# Designing a minibinder against a PIN domain protein

An exposed β-strand poses a double chemical problem: its backbone needs hydrogen-bond partners in precise register, while its nonpolar side chains need covering. The target here, a PIN domain nucleotide-binding protein from an unclassified Imperialibacter, presented such a strand, flanked by helices and loops of mixed polarity.

Target sequence: MKIIVDTNIVFSGILNSSGNIGRLLIHSKGILEFYSSEYLLVEIESHFPKLLKLTDLGSDELSELIATVTRDITFLSDSFCQNLL

Starting minibinder: QLEPFDAEFTQEELEFALSLFPPIKRFLSKYGGVSALMFIDKDDDGNIIVTVLYLDEDGVIYDAKAIFDPKTGELTVTAPDGTTETFQVKLKQ

All structures and outcomes described here were computed, and none was confirmed by experiment.

At the start, the binder's first strand paired with the target's, through backbone hydrogen bonds from Met38 to target Ile4 and from Ile40 to target Lys2. The binder's first helix lay alongside, covering target Ile4 with Leu18 and Phe21 and forming a salt bridge from Lys25 to target Asp6.

## Design 1: P22L/R26V

Following P22L/R26V, the complex showed essentially unchanged predicted binding. Neither helix position made steady target contact before or after, and the loss of packing between binder Leu14 and target Leu76 had little apparent cost. The starting design remained the incumbent, the best so far.

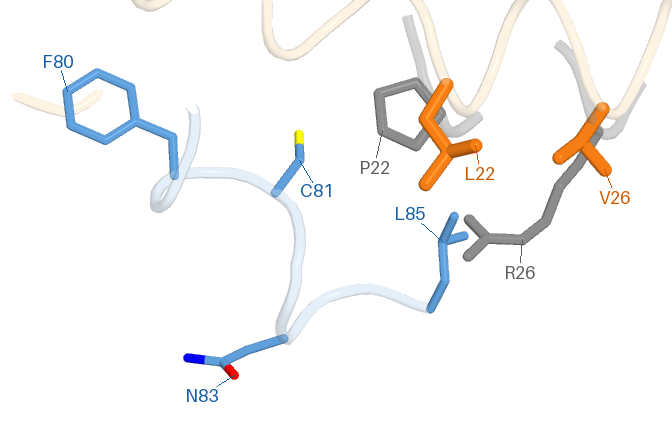
P22L/R26V near target Phe80, Cys81, Asn83 and Leu85, with old side chains gray, new ones orange and target residues blue. These views use one predicted model apiece and draw its polar contacts as dashes; the description keeps to bonds found in a majority of the models.

## Design 2: F9H/I40L

The predicted consequence of F9H/I40L was greatly weakened binding. Binder loop residue Phe9 had rested against target Lys2, while Ile40 had touched target Lys2 and Ile4. The mutant could not be placed reliably. Leucine favors strands less than β-branched isoleucine does, which may have mattered, but the mutations were not separated.

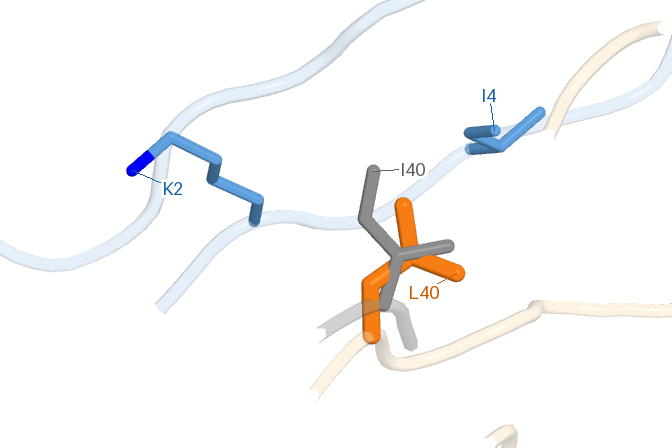
I40L beside target Lys2 and Ile4.

## Design 3: L18A/V34I/A36D

The binder bearing L18A/V34I/A36D was predicted to stick far worse than the incumbent, and no dependable arrangement emerged. Leu18 had covered target Ile4, Ser36 and Ser37, a reach that alanine lacks. On the binder strand, Val34 had made a backbone hydrogen bond to target Asn8, and Ala36 had grazed target Ile4, Val5, Asp6 and Ile9. A carboxylate plausibly suited those nonpolar and acidic neighbors poorly.

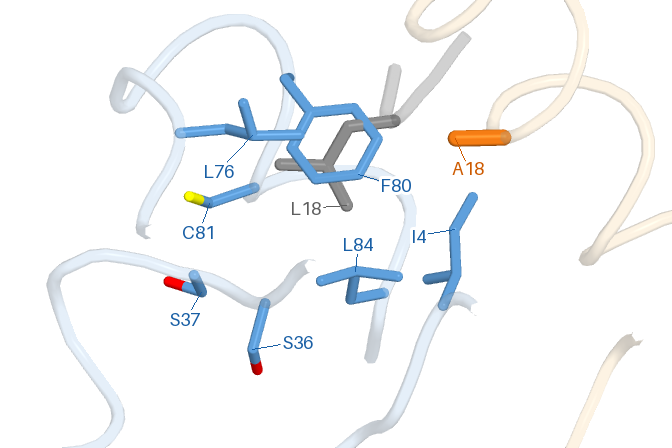
L18A among target residues including Ile4, Ser36, Ser37 and Leu76.

## Design 4: F21V/V60E/K92P

Following F21V/V60E/K92P, the complex showed improved modelled binding. In the binder helix, Val21 kept phenylalanine's contact with target Ile4, perhaps fitting more easily. Binder positions 60, in the third strand, and 92, in the tail, made no steady contact in either form, and Leu14 lost target Leu76. The contacts left the gain unexplained. All three mutations were carried forward.

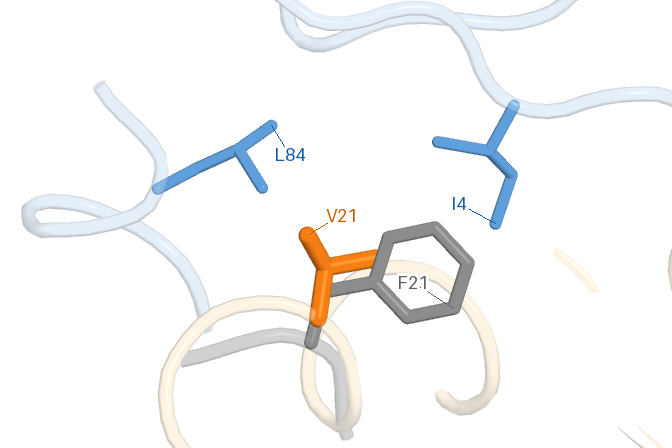
F21V near target Ile4 and Leu84.

## Design 5: F9M/I40Y

The computed consequence of F9M/I40Y was much weaker binding. Both original residues had touched target Lys2, and the mutant had no trustworthy placement. A bulky tyrosine may have disturbed the strand pairing at binder position 40, although its effect was not isolated.

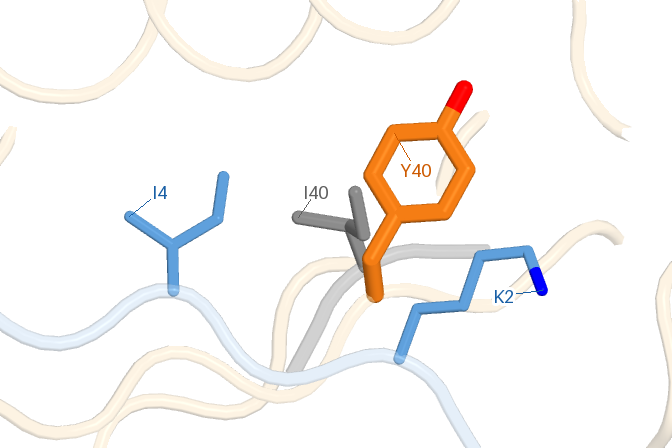
I40Y beside target Lys2 and Ile4.

## Design 6: F5M/Q11M/K25H/K90W

The binder bearing F5M/Q11M/K25H/K90W was expected to stick worse than the incumbent. Histidine, shorter than lysine and mostly neutral, only brushed target Asp6, making the lost salt bridge a likely contributor. Binder Met38 also lost its packing against target Ile4. New packing from helix residues Met11 and Glu15, on target Leu76 and Ser77 respectively, did not compensate. Binder loop positions 5 and 90 stayed unengaged.

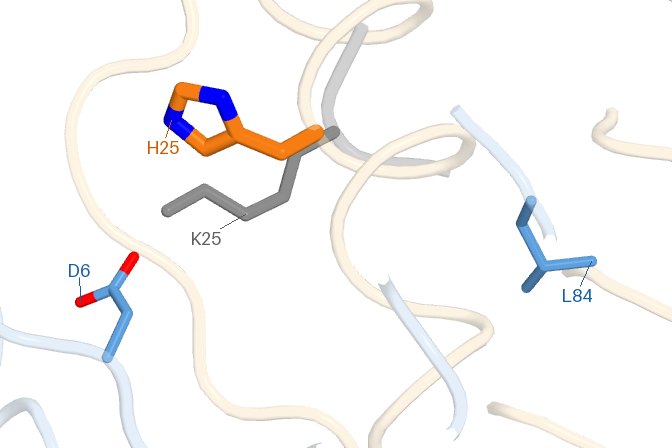
K25H near target Asp6 and Leu84.

## Design 7: F9M/P22F/F39K

Following F9M/P22F/F39K, the complex showed impaired predicted binding. Met9 retained target Lys2 and Phe22 reached target Leu84, but binder Ile40 stopped packing against that lysine. On the binder strand, Lys39 inherited phenylalanine's contacts with target Met1 and Ile3, possibly at the cost of placing charge against a greasy surface.

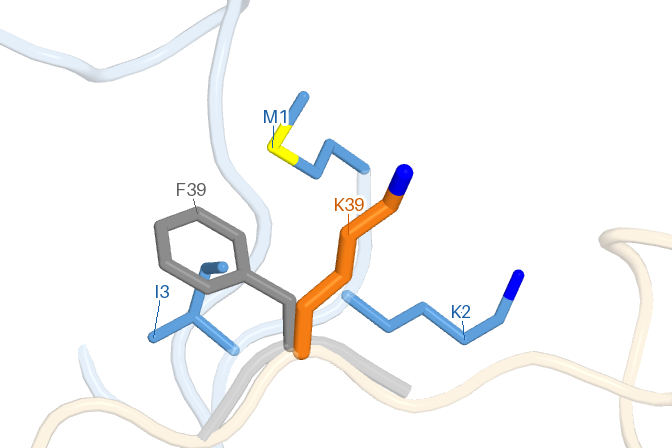
F39K beside target Met1, Lys2 and Ile3.

## Design 8: S19Y/F39P

The predicted consequence of S19Y/F39P was strengthened binding. In the helix, Tyr19 met target Phe80 as serine had, but offered it an aromatic surface. Pro39 still touched target Met1 and Ile3, and binder Leu14 regained target Leu76. Proline lacks an amide hydrogen but was probably tolerated because its neighbors made the pairing bonds. Either mutation could have helped, and both entered the incumbent.

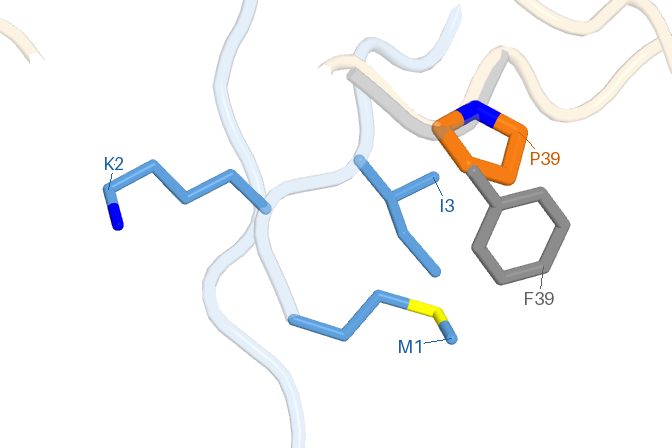
F39P beside target Met1, Lys2 and Ile3.

## Design 9: V21F/P22F/L55E

The binder bearing V21F/P22F/L55E was predicted to stick worse than the incumbent. The restored Phe21 lay against target Asp6 instead of Ile4, and binder Leu18 and Met38 also lost their packing on that isoleucine. Uncovering it may have outweighed a new contact between binder Glu12 and target Phe80. Binder positions 22 and 55, the latter in the second strand, remained without steady partners.

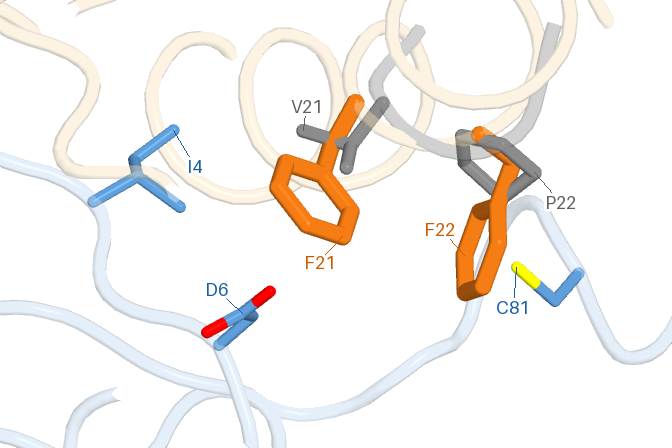
V21F/P22F near target Ile4, Asp6 and Cys81.

## Design 10: F9M/V21F/P22F

Following F9M/V21F/P22F, the complex showed severely impaired computed binding. Met9 kept target Lys2, and binder Phe22 and Tyr19 both gained target Cys81. However, Phe21 again traded target Ile4 for Asp6, arguably a poor partner for a nonpolar ring. The contacts did not explain why this loss was so large.

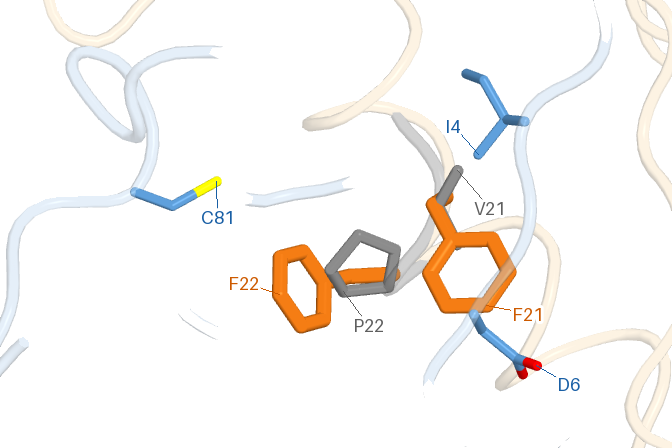
P22F and V21F with target Ile4, Asp6 and Cys81.

## Design 11: F9M/V21F/P23I

The modelled consequence of F9M/V21F/P23I was sharply weakened binding. Met9 held target Lys2, helix position 23 stayed out of steady contact, and binder Glu15 gained target Leu76. Phe21 once more shifted from target Ile4 to Asp6. The repetition cast suspicion on V21F, though it always came with a proline replacement.

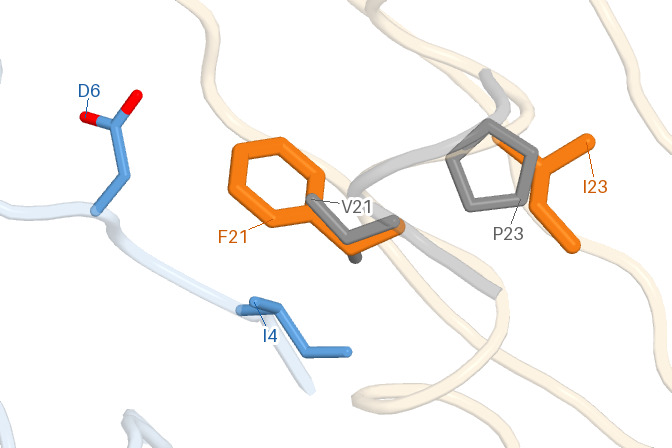
V21F/P23I with target Ile4 and Asp6.

## Design 12: E8D/A36F/L37H/I40T

The binder bearing E8D/A36F/L37H/I40T was expected to stick far worse than the incumbent, and its position on the target was uncertain. Loop residue Glu8 had lacked steady contacts, but the other mutations fell on the pairing strand. Phenylalanine may have crowded the space around Ala36. Histidine and threonine brought polarity where Leu37 had covered target Ile3, Ile9 and Leu24, and Ile40 had covered target Lys2 and Ile4.

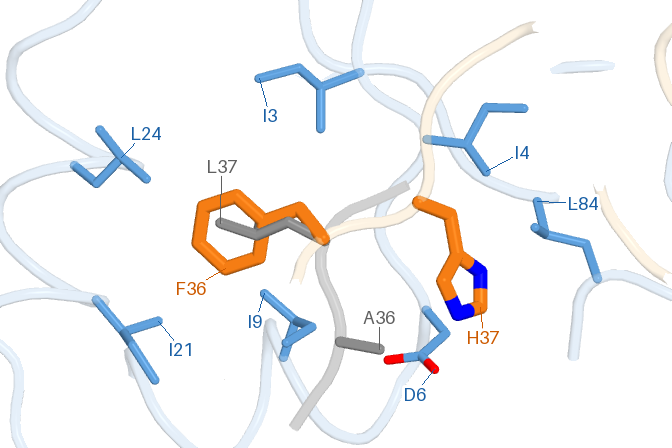
L37H and A36F among target residues including Ile3, Ile4, Ile9 and Leu24.

## Design 13: E8Y/E12D/E15I/F16T

Following E8Y/E12D/E15I/F16T, the complex showed greatly impaired predicted binding, and the binder sat differently. In its helix, Glu15 had hydrogen-bonded to target Ser79 and touched Ser77, while Glu15, Phe16 and, marginally, Glu12 had met target Phe80. Asp12 and Ile15 had no steady partners, and Thr16 merely grazed target Ile4. Previously unengaged, position 8 gained a backbone hydrogen bond to target Lys2 and packing against target Tyr35 and Leu76, apparently a poor exchange.

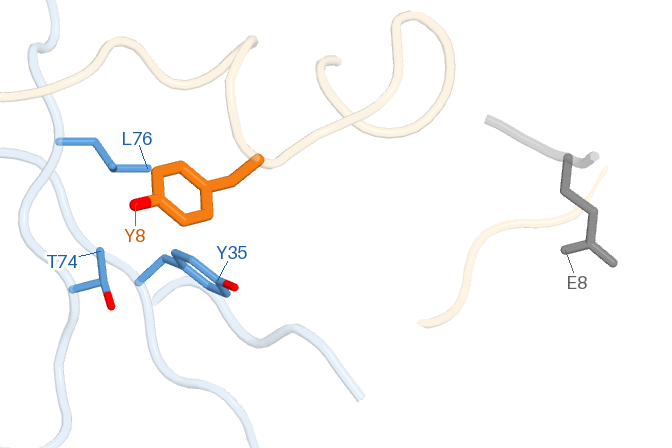
E8Y near target Tyr35, Thr74 and Leu76, with the old binder laid onto the new pose.

## Design 14: F16W/P39Y/L55Y

The computed consequence of F16W/P39Y/L55Y was weakened binding. Tyr39 preserved contact with target Met1 and Ile3, and Tyr55 newly reached target Ile9 and Ile21. Yet Trp16 lost phenylalanine's hold on target Phe80, and binder Leu14 lost target Leu76, suggesting that the added bulk compromised the helix's fit.

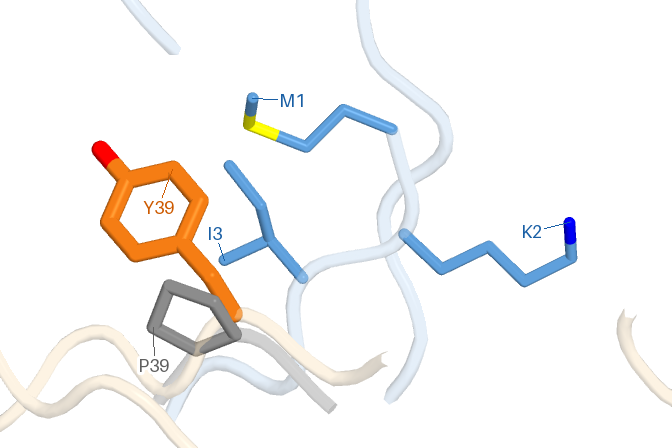
P39Y beside target Met1, Lys2 and Ile3.

## Design 15: P4F/F9M/D58N/F68Y

The binder bearing P4F/F9M/D58N/F68Y was predicted to stick better than the incumbent. In the opening loop, Phe4 reached target Met1, which proline had not, and binder Asp6 hydrogen-bonded to that methionine's backbone. Binder Glu12 and Tyr19 gained target Phe80 and Cys81 respectively, while Pro39 loosened from target Met1 and Ile3. Met9 kept target Lys2, and positions 58 (loop) and 68 (third strand) stayed unengaged. The new loop contacts offered a plausible but unproven explanation. All four mutations were carried forward.

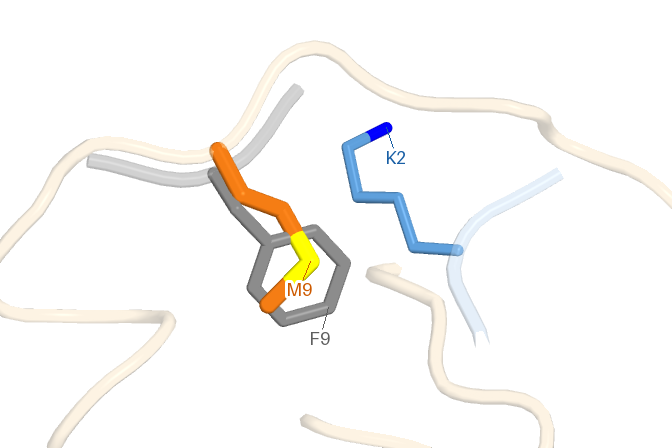
F9M beside target Lys2.

## Design 16: Y19I/P39I

Following Y19I/P39I, the complex showed impaired modelled binding. Ile39 packed against target Met1, whereas proline had only skimmed the target strand. Ile19, however, gave up tyrosine's contacts with target Phe80 and Cys81, just brushing target Asp78 and Leu84. Binder Glu12 and Phe16 also lost target Phe80, and Glu15 lost its hydrogen bond to target Ser79. Tyrosine may therefore have helped seat that whole target loop.

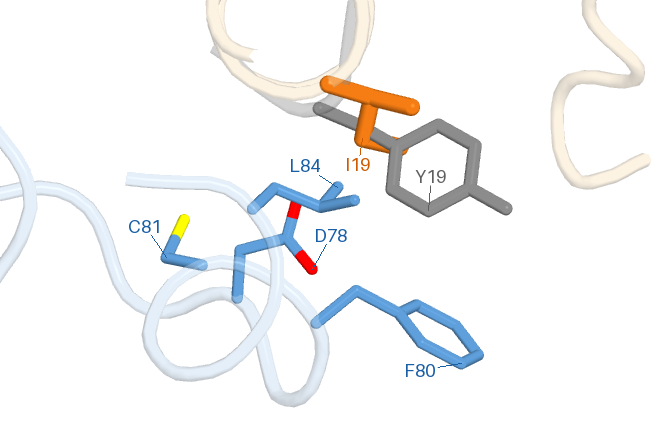
Y19I near target Asp78, Phe80, Cys81 and Leu84.

## What this target wanted from a binder

Design 15 was the best overall, with far better predicted binding than the start. It combined F21V/V60E/K92P, S19Y/F39P and P4F/F9M/D58N/F68Y.

Final sequence: QLEFFDAEMTQEELEFALYLVPPIKRFLSKYGGVSALMPIDKDDDGNIIVTVLYLDENGEIYDAKAIYDPKTGELTVTAPDGTTETFQVKLPQ

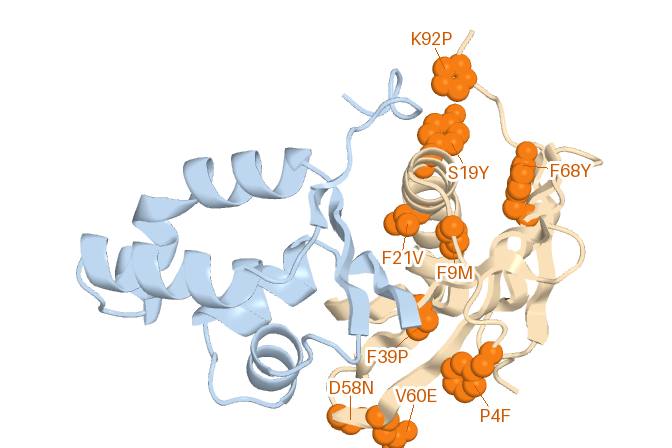
The final complex, with the target pale blue, the binder pale orange and side chains that differ from the start as orange spheres.

The predictions favored a binder strand paired through Met38 and Ile40, with a small residue at 36 and nonpolar Leu37 facing target Ile3, Ile9 and Leu24. Along the binder helix, they favored aliphatic Leu18 and Val21 over target Ile4, Leu14 against target Tyr35 and Leu76, and positive Lys25 opposite target Asp6. Aromatic Phe16 and Tyr19 suited target Phe80, with Glu15 hydrogen-bonding to target Ser79. The best design also had proline at 39 and covered target Met1 with Phe4.

The predictions disfavored designs that replaced binder Ile40, put bulk or charge at 36, restored phenylalanine at 21, or gave up the salt bridge or the contacts around target Phe80. Because mutations always came in groups, each of these preferences remained an inference.